# Reshaping a nanobody's interface with ribosomal protein uL29

A methionine, flexible and oily, stands out on a helix of uL29 where most of its neighbors are polar or small. This protein of the bacterial large ribosomal subunit is the target, and the binder is a nanobody. All structures here are predicted, and each effect on binding is a computed judgment of the modelled interface, not a measurement.

Target sequence: MAELKLKEIRRQLREMSDEDLRKEIAANRAALYDMRRQNALHQLKDTAAIRKARRQIARALTILRERELAREREGKK

Starting nanobody: QVQLQESGGGLVQAGGSLRLSCTTSGLTDILNSMSWFRQAPGEEREFVGAINLLSDSTDYADSVKGRFTISRDNAKNTFYLQMNSLKTEDTAVYYCAASLFQPSRSAKSYKYWGQGTQVTVSS

Co-folded model of the target and the binder:
């Protein structure tokens, strides 16, 4: 079950353009800022939400880095 | 797989209120946003409002701000659209949509859609 969930998340992230991935990263960073403030005030109901947002940022950054490295390898030809 | 099912549509007099429901099932814990859209005959789907499922922050189209409210009941896997002070121009098929990603006003950003529920506001 968890493996199927992660596979689908990665599949849909890989369908996104670099521009859309950067927008998703920025949106998650904004959400993290707000949730961390709420959590410090004991107002955040789902404390796993911070971890979920951090993980989504990491997944998107990994895909962008993979694409950057692939472009660098093509440029060395 | 995520499935969405709207309910609660119907006929209501102008000035009245109606609450729509969107029940979710399947792999629902990977969803990060839910949105309501509407479509009047001969028109494109119009953004109504969205909720960020991580932070609970909401965003509304200017045409409905102050009149419509999105809420949720996590125990029931259900989202609500409370529609107050209804106008004849609110007549449309209402759709719920969901995504694995942060909220967007663009329908293209949402992968999962319900089948729609009709809301008719009579004068």
């Amino acid at each position: 079950m968890a493996e199927l969930k992660l596979k689908e998340i990665r599949r849909q992230l890989r369908e996104m353009s670099d521009e859309d991935l950067r927008k998703e990263i920025a949106a998650n960073r904004a959400a993290l800022y707000d949730m961390r403030r709420q959590n410090a005030l004991h107002q955040l109901k789902d404390t796993a939400a911070i971890r979920k947002a951090r993980r989504q940022i990491a997944r998107a950054l990994t895909i962008l880095r993979e694409r950057e490295l692939a472009r660098e390898r093509e440029g060395k030809k | 797989q995520v499935q969405l099912q709207e309910s609660g549509g119907g006929l209501v007099q102008a000035g009245g209120s109606l609450r729509l429901s969107c029940t979710t099932s399947g792999l629902t814990d990977i969803l990060n946003s839910m949105s309501w859209f509407r479509q009047a005959p001969g028109e494109e789907r119009e953004f109504v409002g969205a909720i960020n499922l991580l932070s609970d922050s909401t965003d509304y189209a200017d045409s409905v701000k102050g009149r419509f409210t999105i809420s949720r009941d996590n125990a029931k896997n259900t989202f609500y659209l409370q529609m107050n002070s209804l106008k004849t121009e609110d007549t449309a098929v209402y759709y719920c949509a969901a995504s694995l990603f942060q909220p967007s006003r663009s329908a293209k950003s949402y992968k999962y859609w319900g089948q729609g529920t009709q809301v008719t506001v009579s004068s």

Both chains are numbered sequentially, with no antibody numbering scheme. The methionine is the target's M35, which lies against the binder's CDR2 loop. CDR1 meets the target's N-terminal end, and CDR3 reaches across the helical surface around the target's Q12 and E24.

Each variant makes one or more swaps in the incumbent, the best design so far, and is compared with it. Swapped residues always belong to the binder, and the residues they touch belong to the target.

## The surface around the target's Q12, M35 and E24

The first variant is K111E, in CDR3. The lysine packs against Q12 and lies near the like charge of R11. The variant scores below the incumbent. Glutamate still touches Q12, but the binder's Y112 loses its hydrogen bond to that residue. Removing an apparent repulsion may not be worth disturbing a neighbor.

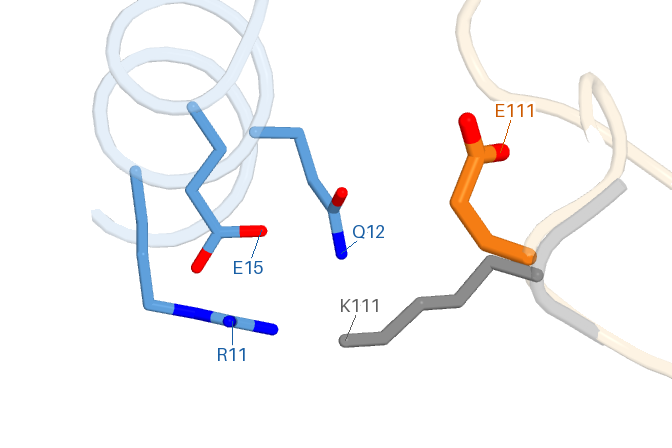
K111E beside the target's R11, Q12 and E15, with the old side chain gray, the new one orange and target residues blue. Only one of the repeated predictions is pictured each time, with dashes for its possible hydrogen bonds; the discussion ignores those that don't recur across predictions.

Next come L54Y, F101K and K111H together. L54 rests on M35, A49, K52 and A53, F101 lies against Q12, L13, M16 and E24, and K111 touches Q12. This combination scores far below the incumbent, and the model cannot place the binder reliably. Putting a charge on the oily L13 and M16 is a plausible cost, but no swap can be singled out.

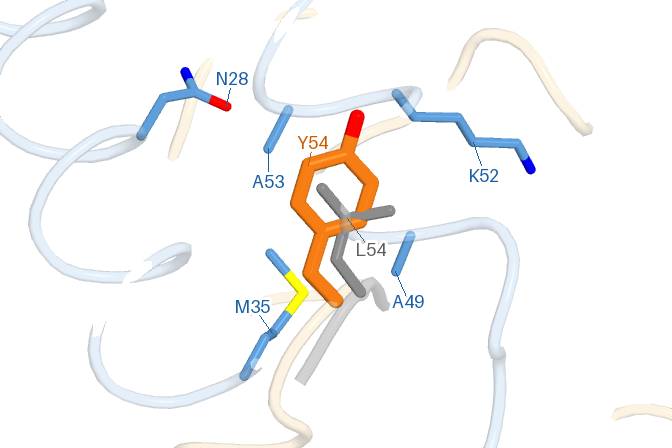
L54Y with the target's N28, M35, A49, K52 and A53.

L100F changes a CDR3 leucine that packs on E8, I9 and Q12 while its backbone hydrogen-bonds to Q56. The score is about level, and leucine stays. Phenylalanine keeps the same partners and the binder's F101 picks up I9, so there seems to be room for a ring but little reward.

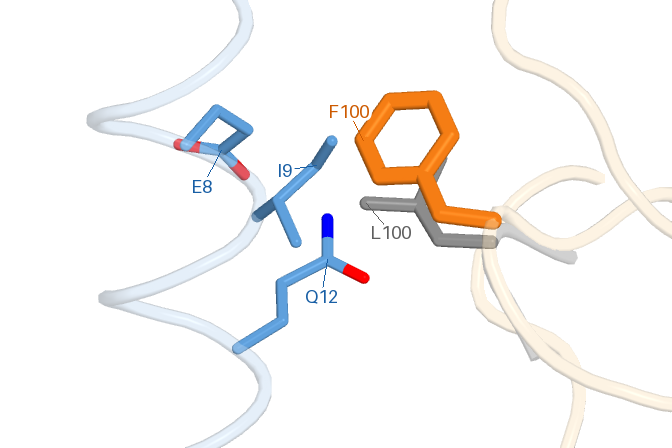
L100F with the target's E8, I9 and Q12.

Another variant combines N32W, Q102F and K111Q. N32 only grazes Q56, and K111 leans on Q12. Q102 packs along E24, A27 and N28, hydrogen-bonding to N28 and, through its backbone, to E24. The trio scores below the incumbent.

Tryptophan reaches K52, A53 and Q56, phenylalanine moves to A31 and M35 without the old hydrogen bonds, and glutamine stays on Q12. Meanwhile the binder's L100 loses E8, and its F101 and Y112 lose their hold on Q12. The new bulk may gain packing at the expense of the existing fit.

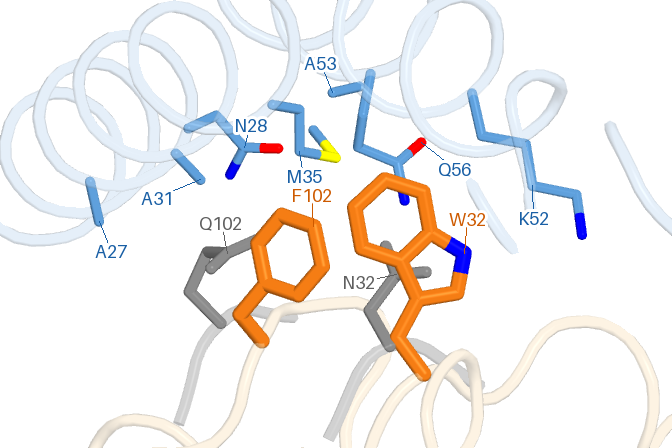
Q102F and N32W with the target's A27, N28, A31, M35, K52, A53 and Q56.

Q102A shortens that same glutamine lying along E24, A27 and N28. It scores above the incumbent and takes its place. Alanine keeps only the backbone hydrogen bond to E24. The likely reading is that the backbone does the useful work, and a small side chain lets the loop settle against the helix.

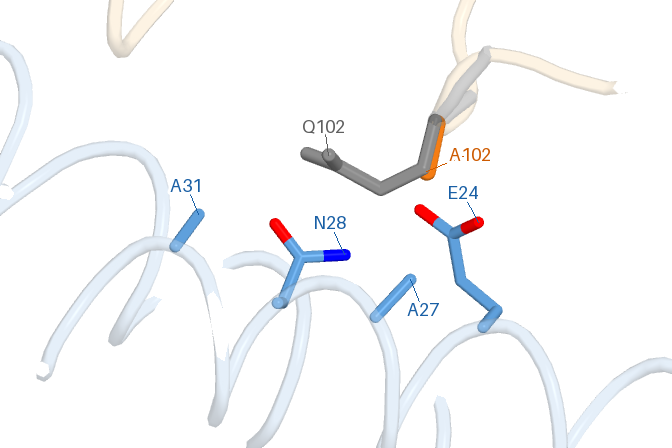
Q102A with the target's E24, A27, N28 and A31.

S55D, L100R and Y112G follow. S55 brushes D34, M35 and Q38, L100 sits on E8, I9 and Q12, and Y112 hydrogen-bonds to Q12. The variant scores far below the incumbent, with no dependable binding pose. An acid near D34, a charge against I9 and the missing tyrosine could each contribute.

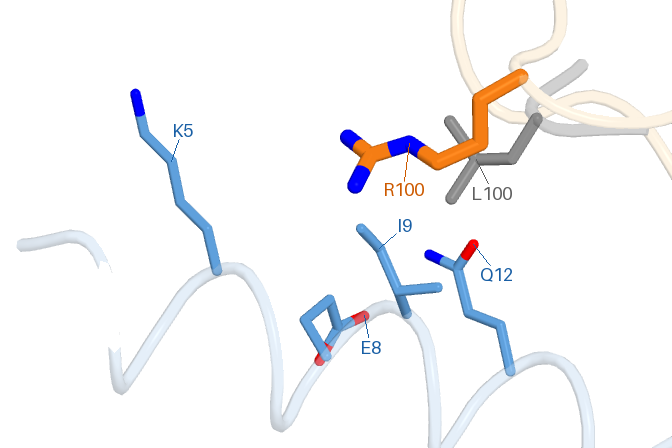
L100R with the target's K5, E8, I9 and Q12.

## The helix running from the target's D20 to Q38

S104R replaces a CDR3 serine that has no lasting contact with the target. Arginine scores above serine and is carried forward. It only skims D20 and K23, so the contacts explain little, though a long, positive side chain may benefit from the nearby acid.

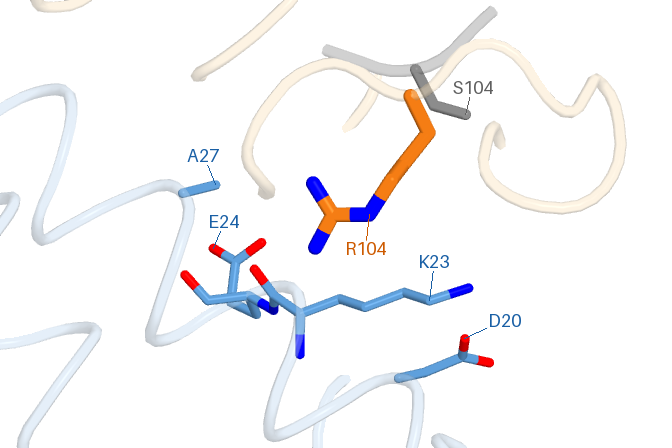
S104R with the target's D20, K23, E24 and A27.

In CDR2, S55N alters a serine whose backbone now hydrogen-bonds to Q38. The two designs score about the same, so serine remains. Asparagine bonds to D34 instead, and the binder's L31 and N32 gain hydrogen bonds to K52. Such exposed bonds may do little more than replace bonds to water.

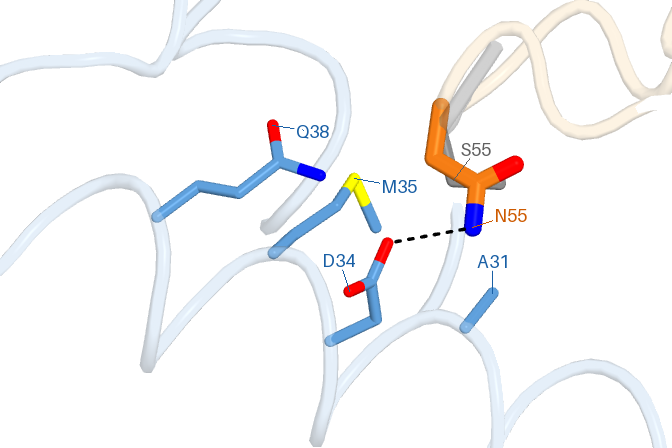
S55N with the target's A31, D34, M35 and Q38.

R104W exchanges the arginine hovering by D20 and K23 for a large aromatic residue. It scores below the incumbent. Tryptophan packs on K23 but offers no charge to D20, which suggests that size alone is not what this position needs.

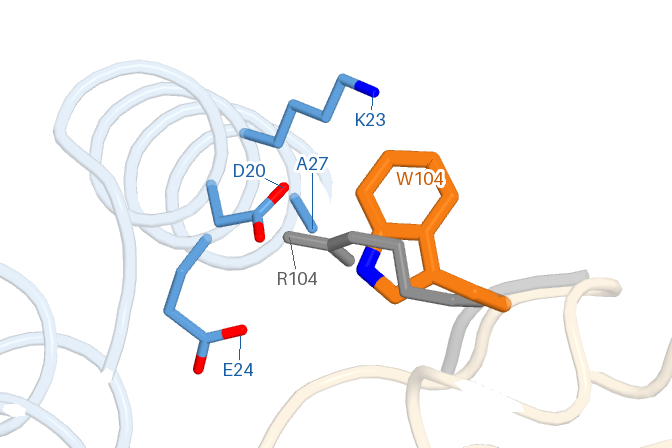
R104W with the target's D20, K23, E24 and A27.

L54I replaces the leucine on M35, A49, K52 and A53 with its isomer. The result scores below the incumbent. Isoleucine keeps the other partners but loses A53. It branches closer to the backbone, and that shape probably fills the patch less well.

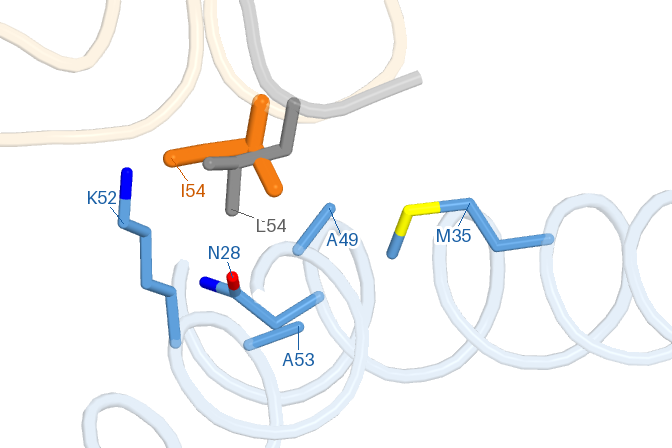
L54I with the target's N28, M35, A49, K52 and A53.

A102I enlarges the alanine whose only contact is its backbone bond to E24. This variant scores far below the incumbent. Isoleucine keeps the bond and packs on E24, A27 and N28, while the binder's F101 loses Q56 and its Y112 gains a hydrogen bond to E8. As with glutamine, a larger side chain here may hold the loop away from its preferred seat.

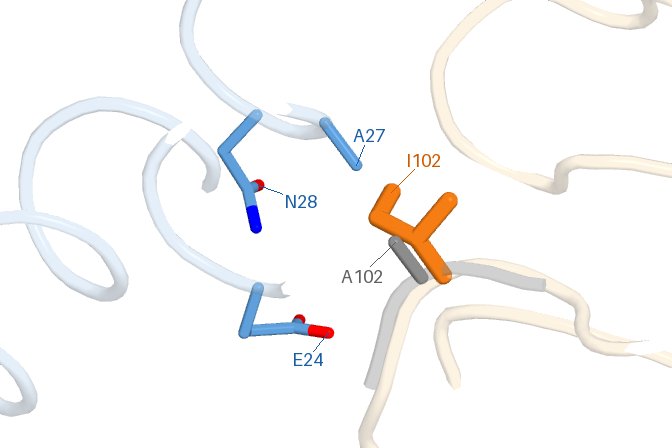
A102I with the target's E24, A27 and N28.

S57R lengthens a CDR2 serine that makes no consistent contact. It scores on a par with the incumbent and is not kept. Arginine packs against D34 and forms a salt bridge with it, but the cost of shedding water and fixing a flexible chain may cancel the attraction.

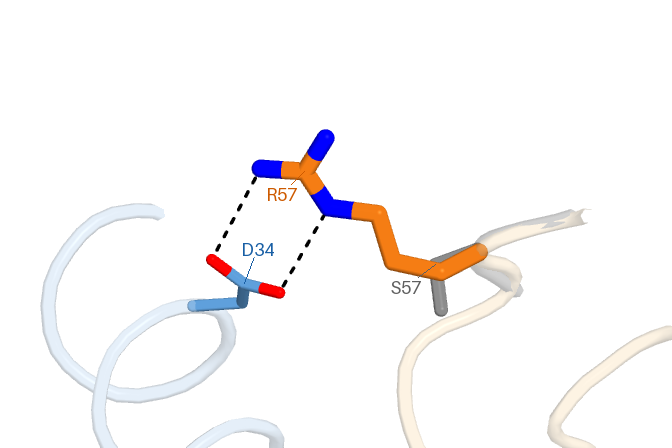
S57R with the target's D34.

## The target's N-terminus and the flanking patches

L27Y, N32Q and D56G arrive together. In CDR1, L27 packs on K5 and N32 grazes Q56, while D56 in CDR2 lightly touches K45. The set scores above the incumbent, and all three swaps are carried forward.

Tyrosine covers both M1 and K5, glutamine skims E24, N28, K52 and Q56, and glycine makes no regular contact. The binder's S55 also comes to rest on A31. A broader ring or a more flexible CDR2 could help, but the credit cannot be divided.

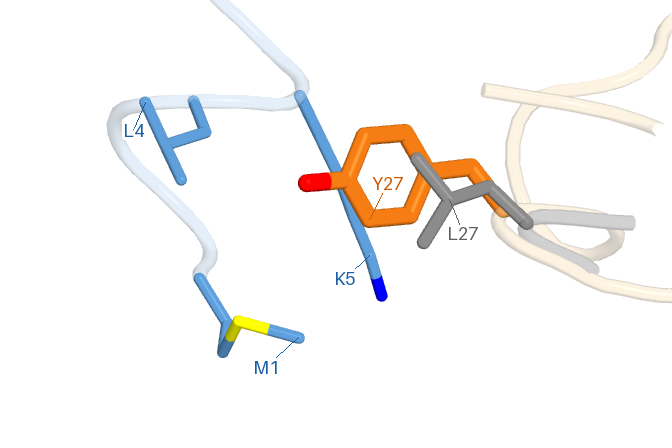
L27Y with the target's M1, L4 and K5.

The next variant carries D29E, L54P and Y112F. D29 forms a salt bridge with K5 and a backbone hydrogen bond to K52, L54 fills the M35 patch, and Y112 bonds to Q12. Together they score far below the incumbent.

Glutamate merely packs on K5, proline touches only A49, and phenylalanine rests on Q12 without a hydroxyl to bond with. Neighboring contacts rearrange too, and the losses in all three loops may add up.

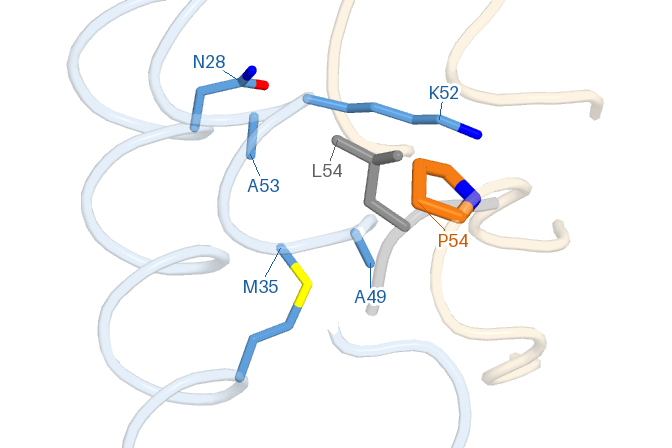
L54P with the target's N28, M35, A49, K52 and A53.

R104T removes an arginine that, in the current incumbent, forms a salt bridge with D20 and packs on K23 despite their like charges. Threonine scores far below it. The short side chain only brushes E24 and A27, and distant contacts change: the binder's Y27 gains L4 and E8, while its D29 loses the bond to K52 and its S55 leaves A31 and Q38. The arginine may help set the position of the whole nanobody.

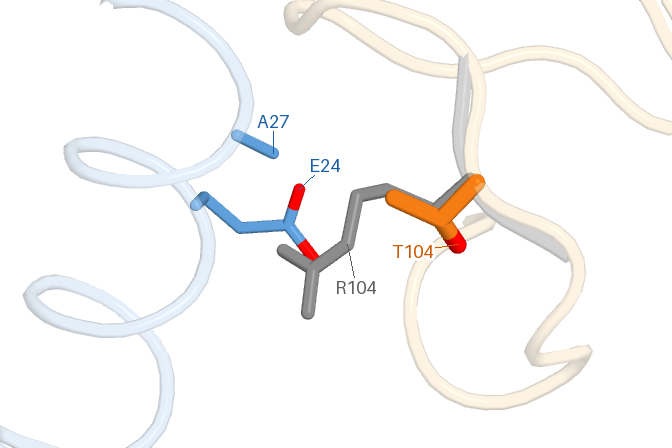
R104T with the target's E24 and A27, the old binder laid onto the new pose.

L54I is now tried on this newer background, where leucine still touches M35, A49, K52 and A53. It scores below the incumbent. A53 again drops out, and the backbone bonds from the binder's D29 to K52 and S55 to Q38 also disappear. The repeat strengthens the inference that leucine's shape matters.

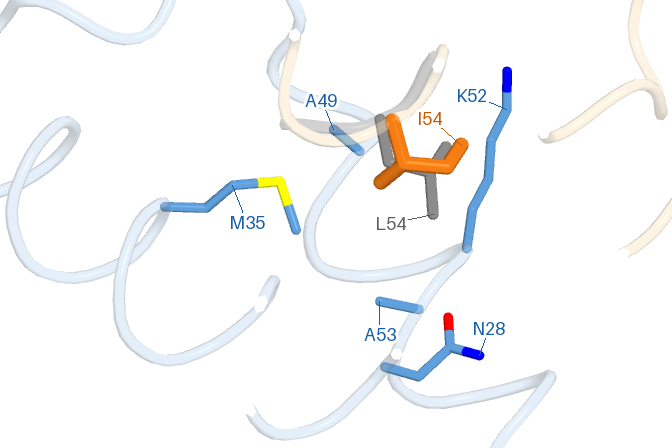
L54I with the target's N28, M35, A49, K52 and A53.

D29F, L54R and Y112M replace, respectively, the acid paired with K5, the leucine on the M35 patch and the tyrosine bonded to Q12. The variant scores far below the incumbent. Phenylalanine touches K5 without a salt bridge, arginine keeps only A49 and K52, and methionine finds no stable partner. A positive charge beside K52 is probably unwelcome, though it is only one of the changes.

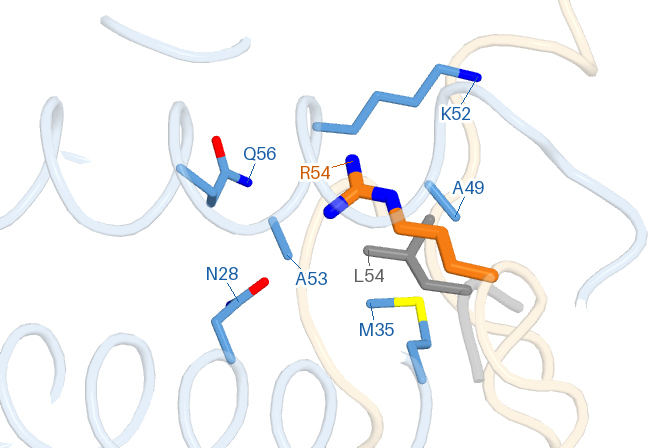
L54R with the target's N28, M35, A49, K52, A53 and Q56.

I30V, L54F and Y112F make up another variant. I30 packs on K5 and I9, L54 on the M35 patch, and Y112 bonds to Q12. Conservative on paper, the swaps score far below the incumbent.

Valine and the phenylalanine at 54 retain the old partners, but the Q12 hydrogen bond gives way to simple packing. Among other shifts, the binder's Y27 leaves K5 and its D29 loses the bond to K52. Touching the same residues need not mean fitting them equally well.

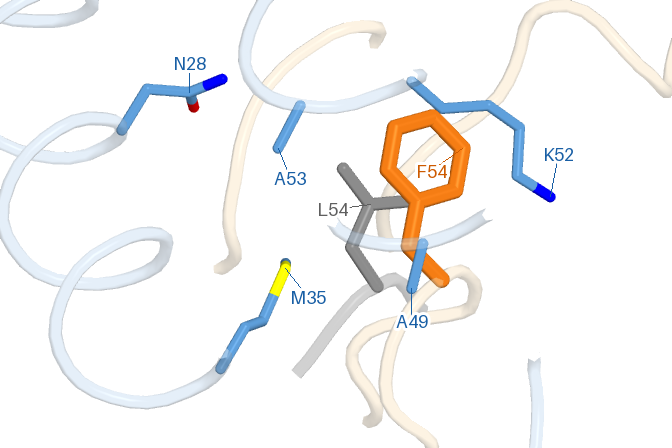
L54F with the target's N28, M35, A49, K52 and A53.

Y27D, D29F and L54I change the ring over M1 and K5, the acid paired with K5 and the leucine on the M35 patch. This design scores far below the incumbent. Aspartate and phenylalanine each just pack on K5, isoleucine misses A53, and the binder's S55 loses its bond to Q38. Since L54I alone costs less, the CDR1 swaps probably add to the loss.

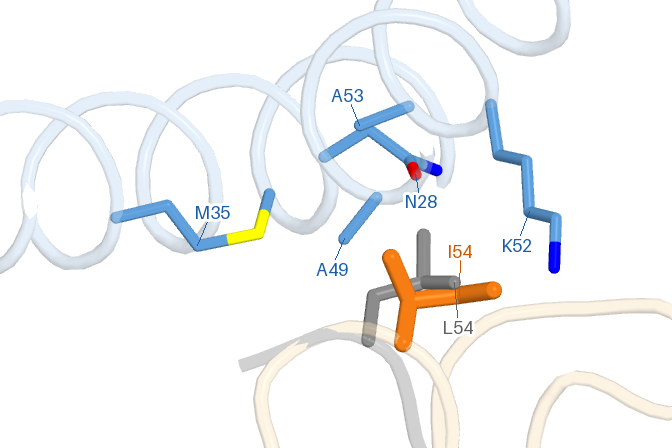
L54I with the target's N28, M35, A49, K52 and A53.

## The complex as a whole

The best design carries L27Y, N32Q, D56G, Q102A and S104R. It scores far above the starting nanobody, and its interface is predicted with confidence.

Final sequence: QVQLQESGGGLVQAGGSLRLSCTTSGYTDILQSMSWFRQAPGEEREFVGAINLLSGSTDYADSVKGRFTISRDNAKNTFYLQMNSLKTEDTAVYYCAASLFAPRRSAKSYKYWGQGTQVTVSS

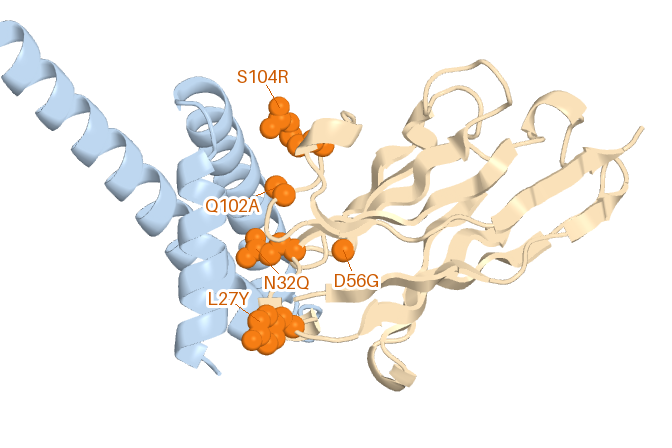
The final complex, with the target pale blue, the binder pale orange and the side chains that differ from the start as orange spheres.

## What uL29 asks of a binder

The predictions favor leucine at binder position 54, fitted against the target's M35, A49, K52 and A53. Even isoleucine scores below it. In CDR3, they favor a small residue at 102, with its backbone bonded to E24, and a long, positive arginine at 104 that can reach D20.

The modelled interface also rests on hydrophobic residues at 100 and 101, covering the target's I9, L13 and M16, with leucine or phenylalanine acceptable at 100. Y112 supplies a hydrogen bond to Q12, and K111 forms a salt bridge with E15 in the final model. In CDR1, Y27 covers M1 and K5, D29 pairs with K5, and I30 packs on I9. The evidence for 27, 29, 30, 101 and 112 is less certain, because they change only alongside other positions.

The predictions argue against bulk at 102, an acid at 111, tryptophan or threonine at 104 and, more tentatively, charges on the hydrophobic patches. Extra polar contacts to the target's D34 bring no predicted gain in affinity. What they favor is a close fit that leaves the neighboring contacts in place.